The starting design is a nanobody directed at a DUF3455 domain-containing protein. It sits against a methionine-rich helix of the target and the loops nearby, touching them with all three CDRs and a little of its framework.

Target sequence: MRQLTIVILGLCASVTLAGHHEAGEGEDHTSAAWQIKAYSTAAPDFIGNFATVIGSDGSVLREGSNGWVCQSANPRPVPETGWGSAHEAMAACHDGEGMKWMMGYMAGKAPVLERDTFMWMLHGDMGEDNTTAGVLNKEDAAPGQWIESGPHLMLMPKDPSSLAKYPTDFTTGAPYVMFANTPYAHLMIPVAGYYKYQPESAPK

Starting nanobody: EVQLVESGGGLVQAGGSLRLFCAASGFTLSKYFTAWLRQAPGKRREWVALISPLGLADYADSVKDRFTISRDNAKNTVSLQMNSLKPEDTAIYFCARYRGFTIDLWGQGTQVTVSS

In silico complex, binder last:
């Protein structure tokens, strides 16, 4: 019995890219790679894979081709270490006109839109008072009106009064109007997993 | 200590131009919505322009196409370029930082006077 065995010791080297100094540690949430993944996945792949991604510092992290823009929609200051998750970032993808809606909302003025616009938020958001814009904490919300949403689509209408006929009850699973009777009224369209963060509000 | 400091105000003739600056210290401007507001004599403070953390801008209708807000991240400043100035643009101009949906930091203001 003669068996010739040549043992070749393979060297597996970890490749560290230039400018990345945290080998073997957790993800860097300020990195372009993390932000592109977190924000672009706020929409279905057929949108998010081809959208422009804007980082929290206002830089273009990736140029897209489909006219959609993905970014953090959280109005709070960005943490020094970045958002803790895509959900905390309130990551959203909009069809370009949606930025005008967000900026009107933040400025406390009525948005001026040329058309209805849409936003995808497949990571949901950190929660809102369904009746009142600008409420950042659950304890400040009107009784029973706090909703921490999971995945959804939103319609921001050119004319908010066009939504007056739709219900405002977020507990039915059907589309409902958030901020009804304000300039910021928009249609919330729940999708699979909408009640992930607030299962007690699901229709039963 | 966090601060906003405005500069660049002054007297200018109608039809002229002026550029205002807002310098931030103690925090990074690009992480916040930043606004210019103004207060004319005897009037309430009104919103003029807004720049998002992502560099997108919006304007009050009265200044649209005449005023431009911009940010220099390297200098940690926001500026307001004001063209085609009118006497009704006369006001104290304030730089402000948003936290959430409310302003939590104001500059001291800079006077702009437009003579006819």

Residues are numbered sequentially along each chain, not by an antibody scheme. Every structure and outcome here is computed, with no measured affinity behind it. Each design makes one mutation in the parent sequence, meaning the best design so far, and is compared with it.

## Design 1: Phe101Gly

Glycine goes in place of Phe101 in CDR3, whose ring rests against the target's Pro75, Tyr105, Met106 and Gly134. Predicted affinity decreases, and the parent stays. The variant cannot be placed reliably on the target, probably because glycine has no side chain to fill this largely nonpolar site.

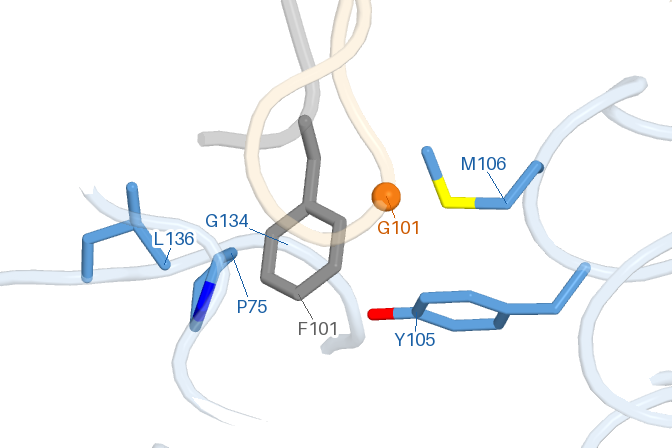
Glycine in place of Phe101 near the target's Pro75, Tyr105 and Met106, with the old side chain gray, the new residue orange and target residues blue. Dashes in these pictures mark polar contacts in a single prediction; a bond that most other predictions lack is treated as absent in the text.

## Design 2: Leu54Ala

In CDR2, Leu54 touches the target's Ile54, Ser56, Gly58 and Gln71. Alanine in its place is expected to hurt and is not kept. No dependable binding arrangement emerges, and a methyl group may be too short to reach the surface that leucine covers.

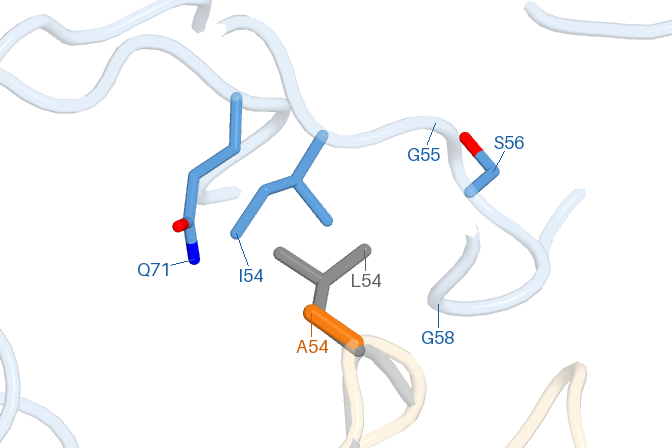
Alanine in place of Leu54, overlaid on the parent's pose beside the target's Ile54, Ser56, Gly58 and Gln71.

## Design 3: Tyr98Met

This design has methionine in place of Tyr98, a CDR3 residue that only grazes the target's Met106 and Ala107. Predicted affinity falls, so tyrosine remains. The variant's position on the target is uncertain. Such light contacts do not explain the loss, though the ring might support the shape of CDR3.

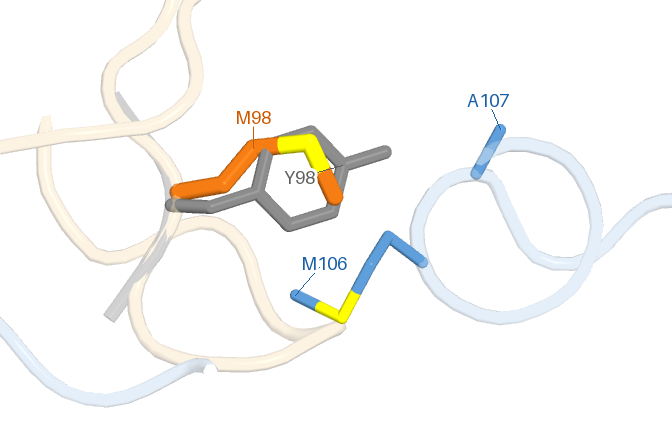
Methionine in place of Tyr98, overlaid on the parent's pose near the target's Met106 and Ala107.

## Design 4: Leu50Thr

Leu50 of CDR2 lies against Met103 and Ala107 on the target helix. Putting threonine in its place is expected to hurt, and the parent is retained. The model finds no convincing fit, plausibly because a shorter, more polar side chain covers this hydrophobic patch poorly.

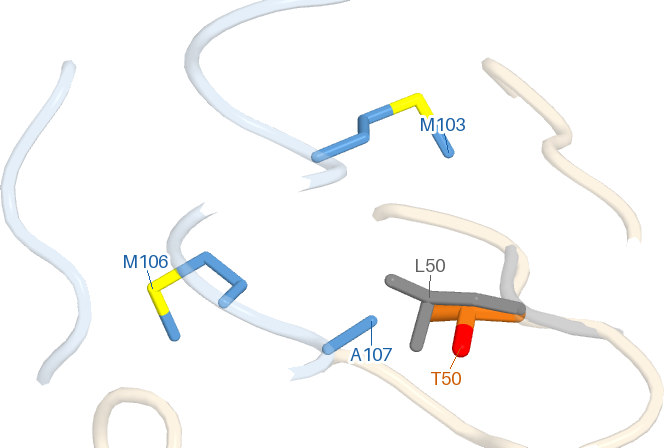
Threonine in place of Leu50, overlaid on the parent's pose by the target's Met103 and Ala107.

## Design 5: Asp58Phe

Phenylalanine goes in place of Asp58, a CDR2 residue that forms a salt bridge with the target's Lys109. Predicted affinity decreases, and the mutation is dropped. The complex is too uncertain to read new contacts from. The charge pair is necessarily gone, and the rigid ring may fit too poorly to compensate.

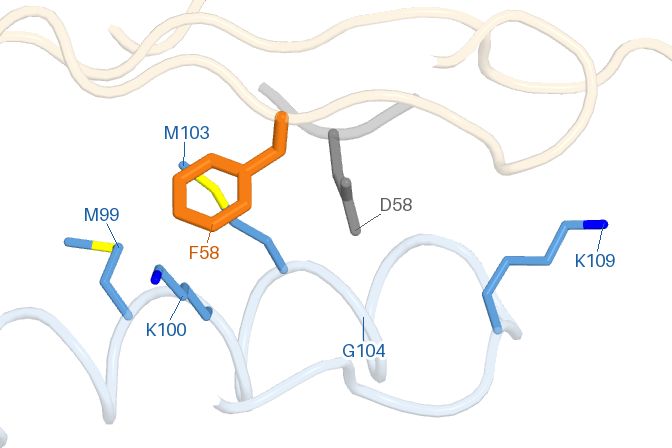
Phenylalanine in place of Asp58, with the target's Met103, Gly104 and Lys109.

## Design 6: Asp58Leu

Here leucine stands in place of Asp58, again removing the partner of the target's Lys109. Predicted affinity increases, and this design becomes the parent sequence.

Leu58 meets the target's Met103, and the nanobody shifts. Its Lys31 now touches the target's Ser59 and makes a backbone-to-backbone hydrogen bond with it. Its Tyr32 moves from the target's Pro77 to Asp57, while its Leu54 loses the target's Ile54 and Gly58. The salt bridge thus appears dispensable if the replacement fits, and leucine may suit the helix where phenylalanine is too bulky. The shift itself could also contribute.

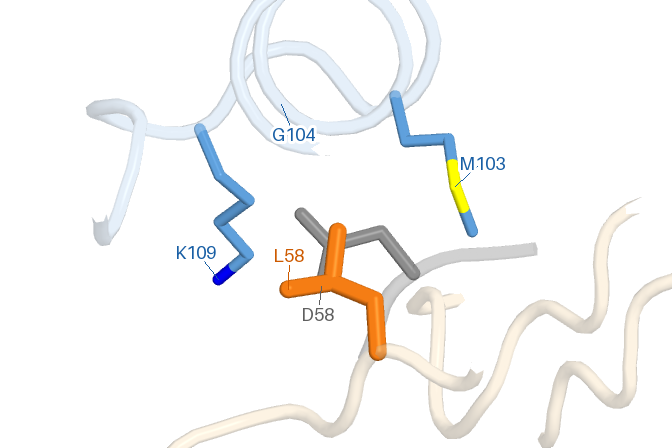
Leucine in place of Asp58, beside the target's Met103, Gly104 and Lys109.

## Design 7: Ser52Ile

In the new parent, Ser52 of CDR2 sits against the target's Met99 and Met103. Isoleucine in its place is expected to hurt badly, so serine stays. The variant has no trustworthy placement. Even among methionines, a larger hydrophobic group needs room, and this branched one probably lacks it.

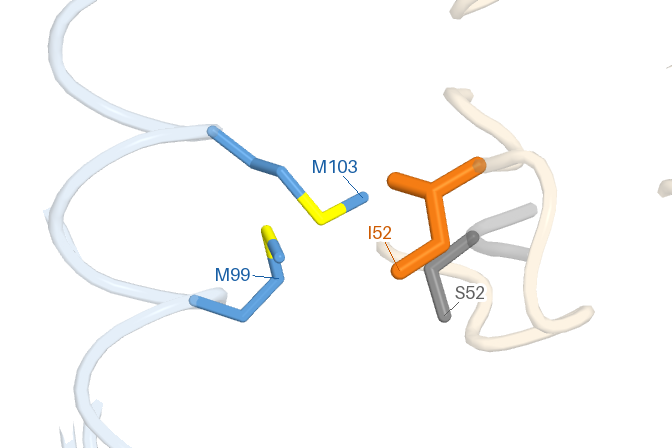
Isoleucine in place of Ser52, near the target's Met99 and Met103.

## Design 8: Phe101Met

Methionine goes in place of Phe101, which now contacts the target's Ala73, Asn74, Pro75, Met102, Tyr105 and Met106. The mutation is expected to help and joins Leu58 in the parent sequence.

Met101 keeps the same neighbors. Elsewhere, the binder's Pro53 gains contact with the target's Gly58, and its Arg99 leaves the target's Asp57 to lie against Val78 and hydrogen-bond to that residue's backbone. The binder's Tyr32 loses the target's Gly58 and Ser59. Unlike glycine, methionine still fills the site, and its flexibility may let the surrounding loops settle better than a ring does.

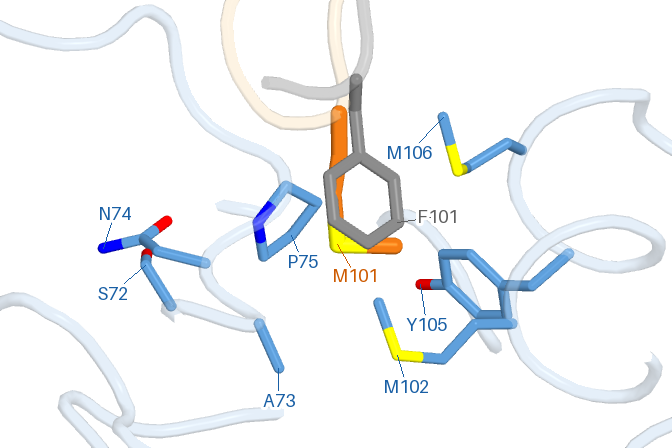
Methionine in place of Phe101, among the target's Ala73, Asn74, Pro75, Met102, Tyr105 and Met106.

## Design 9: Ala57Thr

Ala57 in CDR2 just brushes the target's Met103. With threonine in its place, predicted affinity drops sharply, and the parent stands. Thr57 makes the same faint contact, but the binder's Pro53 loses the target's Gly58, and its Arg99 loses the hydrogen bond to Val78. The local contact explains little; branching near the backbone may disturb how the nanobody sits.

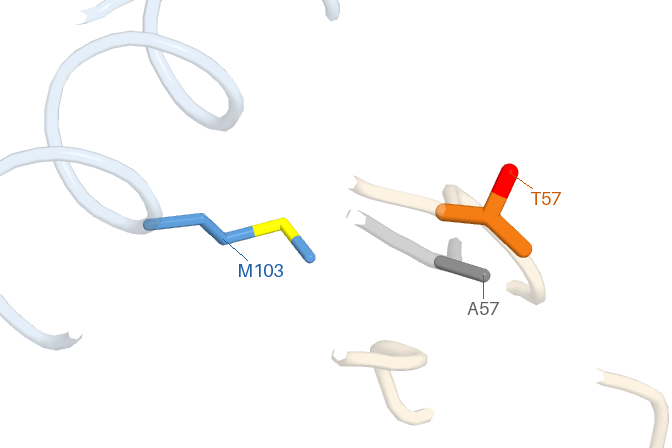
Threonine in place of Ala57, beside the target's Met103.

## Design 10: Pro53Val

This design puts valine in place of Pro53, the CDR2 residue lying against the target's Gly58. A large decrease in predicted affinity keeps proline in the parent. Val53 holds that contact and adds the target's Ile54, yet the binder's Arg99 lets go of Val78 and its Met101 loses Asn74. Proline's constrained backbone probably helps position the loop, which may matter more than an extra contact.

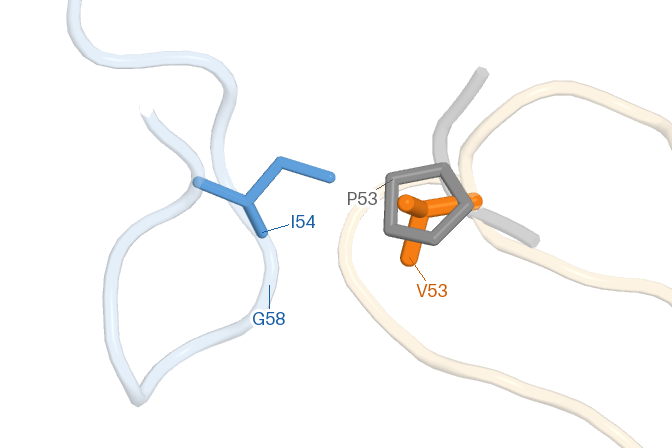
Valine in place of Pro53, with the target's Ile54 and Gly58.

## Design 11: Arg99Lys

Lysine goes in place of Arg99 in CDR3, which touches the target's Val78 and hydrogen-bonds to its backbone. The mutation is expected to hurt and is set aside. Lys99 still touches Val78 but makes no hydrogen bond to it. Since both residues are positive, the difference likely lies in the reach and geometry of arginine's guanidinium group.

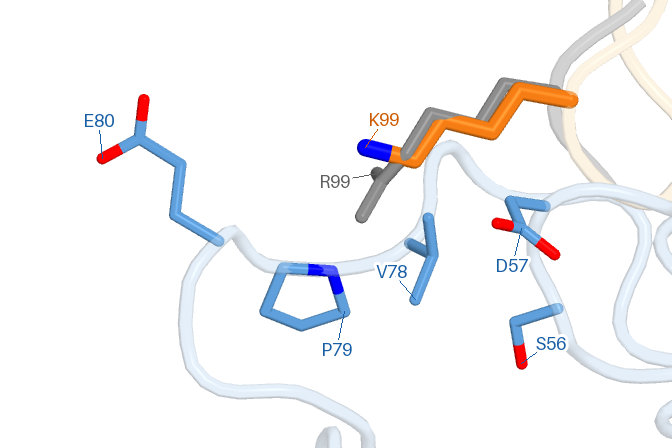
Lysine in place of Arg99, near the target's Asp57, Val78 and Pro79.

## Design 12: Leu56Glu

Leu56 of CDR2 rests on the target's Met99, Lys100 and Met103. Glutamate in its place leaves predicted affinity about the same, and the parent is unchanged. Glu56 keeps both methionine contacts but loses Lys100 rather than pairing with it. Its methylene groups may supply enough nonpolar surface while its charge faces water.

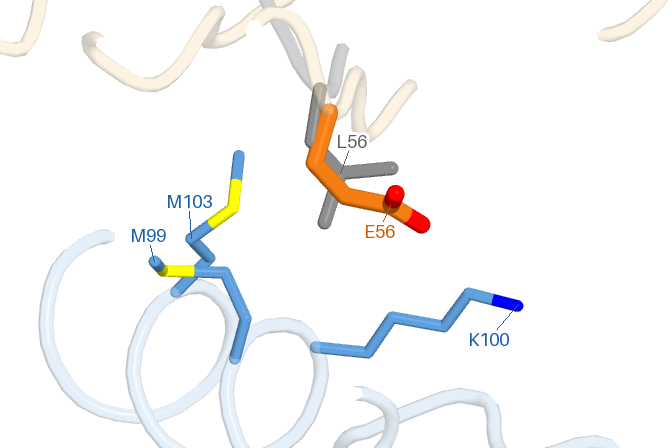
Glutamate in place of Leu56, by the target's Met99, Lys100 and Met103.

## Design 13: Leu50Glu

Glutamate goes in place of Leu50, which in this parent contacts the target's Met103. This is expected to hurt greatly, so leucine stays. Glu50 still reaches Met103, but the binder's Pro53 loses the target's Gly58, and its Met101 loses Asn74. Together with the threonine result, this suggests a site that needs nonpolar bulk and makes a charge costly to bury.

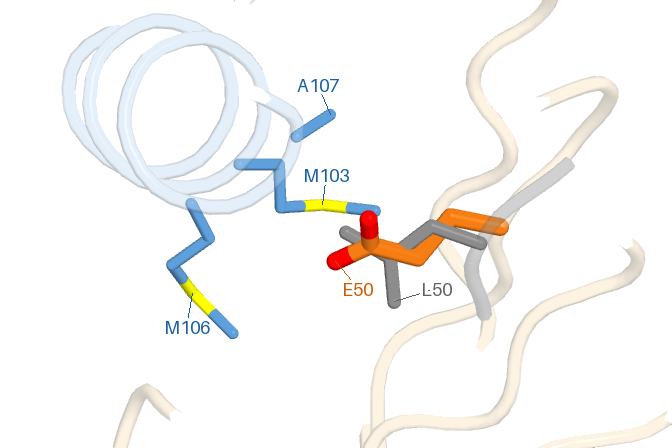
Glutamate in place of Leu50, facing the target's Met103, Met106 and Ala107.

## Design 14: Lys31Thr

In CDR1, Lys31 touches the target's Ser59 and shares a backbone hydrogen bond with it. Threonine in its place increases predicted affinity substantially and is carried into the parent sequence. Thr31 still touches Ser59, but its hydrogen bond now goes to the backbone of the target's Asp57. A short side chain with a hydroxyl probably anchors this loop better than a long, mobile lysine.

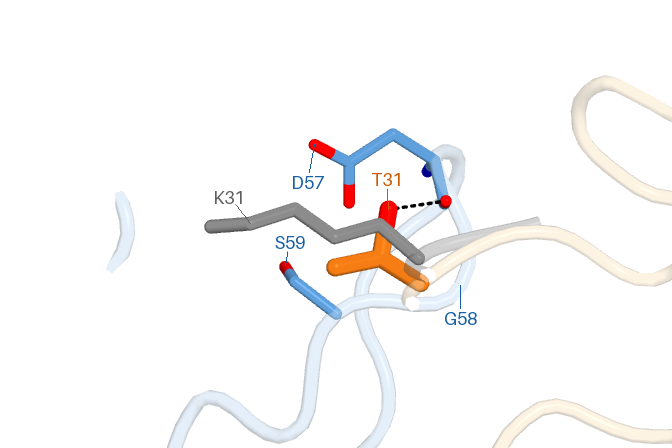
Threonine in place of Lys31, against the target's Asp57, Gly58 and Ser59.

## Design 15: Thr31Val

Valine goes in place of Thr31, which touches the target's Ser59 and bonds to the backbone of Asp57. Predicted affinity falls steeply, and threonine is retained. Val31 keeps the Ser59 contact but, like lysine, makes the backbone bond to Ser59 instead. Valine is nearly threonine's shape, with a methyl for the hydroxyl, so the comparison points to that hydroxyl as the source of the advantage.

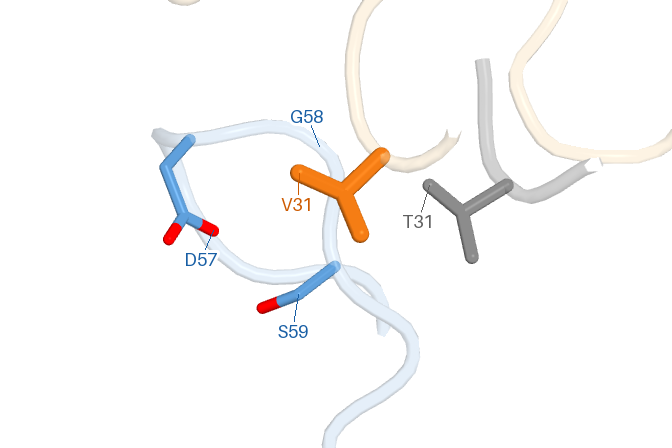
Valine in place of Thr31, alongside the target's Asp57, Gly58 and Ser59.

## The resulting nanobody

The best overall is design 14, with threonine in place of Lys31, leucine in place of Asp58 and methionine in place of Phe101. Its predicted affinity is far higher than the starting design's, and its interface is modelled with confidence.

Final sequence: EVQLVESGGGLVQAGGSLRLFCAASGFTLSTYFTAWLRQAPGKRREWVALISPLGLALYADSVKDRFTISRDNAKNTVSLQMNSLKPEDTAIYFCARYRGMTIDLWGQGTQVTVSS

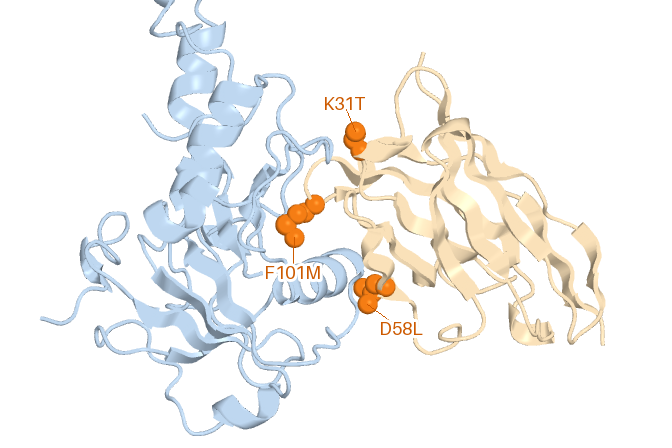
The whole final complex, with the target pale blue, the nanobody pale orange and the side chains that differ from the start as orange spheres.

## What this target wants

The predictions favor nonpolar cover for the target helix around Met99, Met103 and Met106, supplied by the binder's Phe33, Leu50, Leu56 and Leu58. The binder's Met101 fills the site between that helix and the target's Ala73 to Pro75, where a sizable, flexible side chain fares best. The target's Lys109 still finds a salt bridge in the final model, with the framework's Asp61.

Along the target's loops, the predictions favor hydrogen bonds to the backbone: from the binder's Thr31 to Asp57, and from its Arg99 to Val78. They also favor keeping the binder's Pro53, Leu54 and Tyr98, along with its small Ser52 and Ala57.

On the binder, they argue against polar or charged residues at 50, an aromatic ring at 58, branched bulk at 52 or 57, and stripping back the side chains at 54 or 101. Even the close substitutions of valine at 31 and lysine at 99 are expected to hurt. Position 56 tolerates glutamate, though with no predicted gain.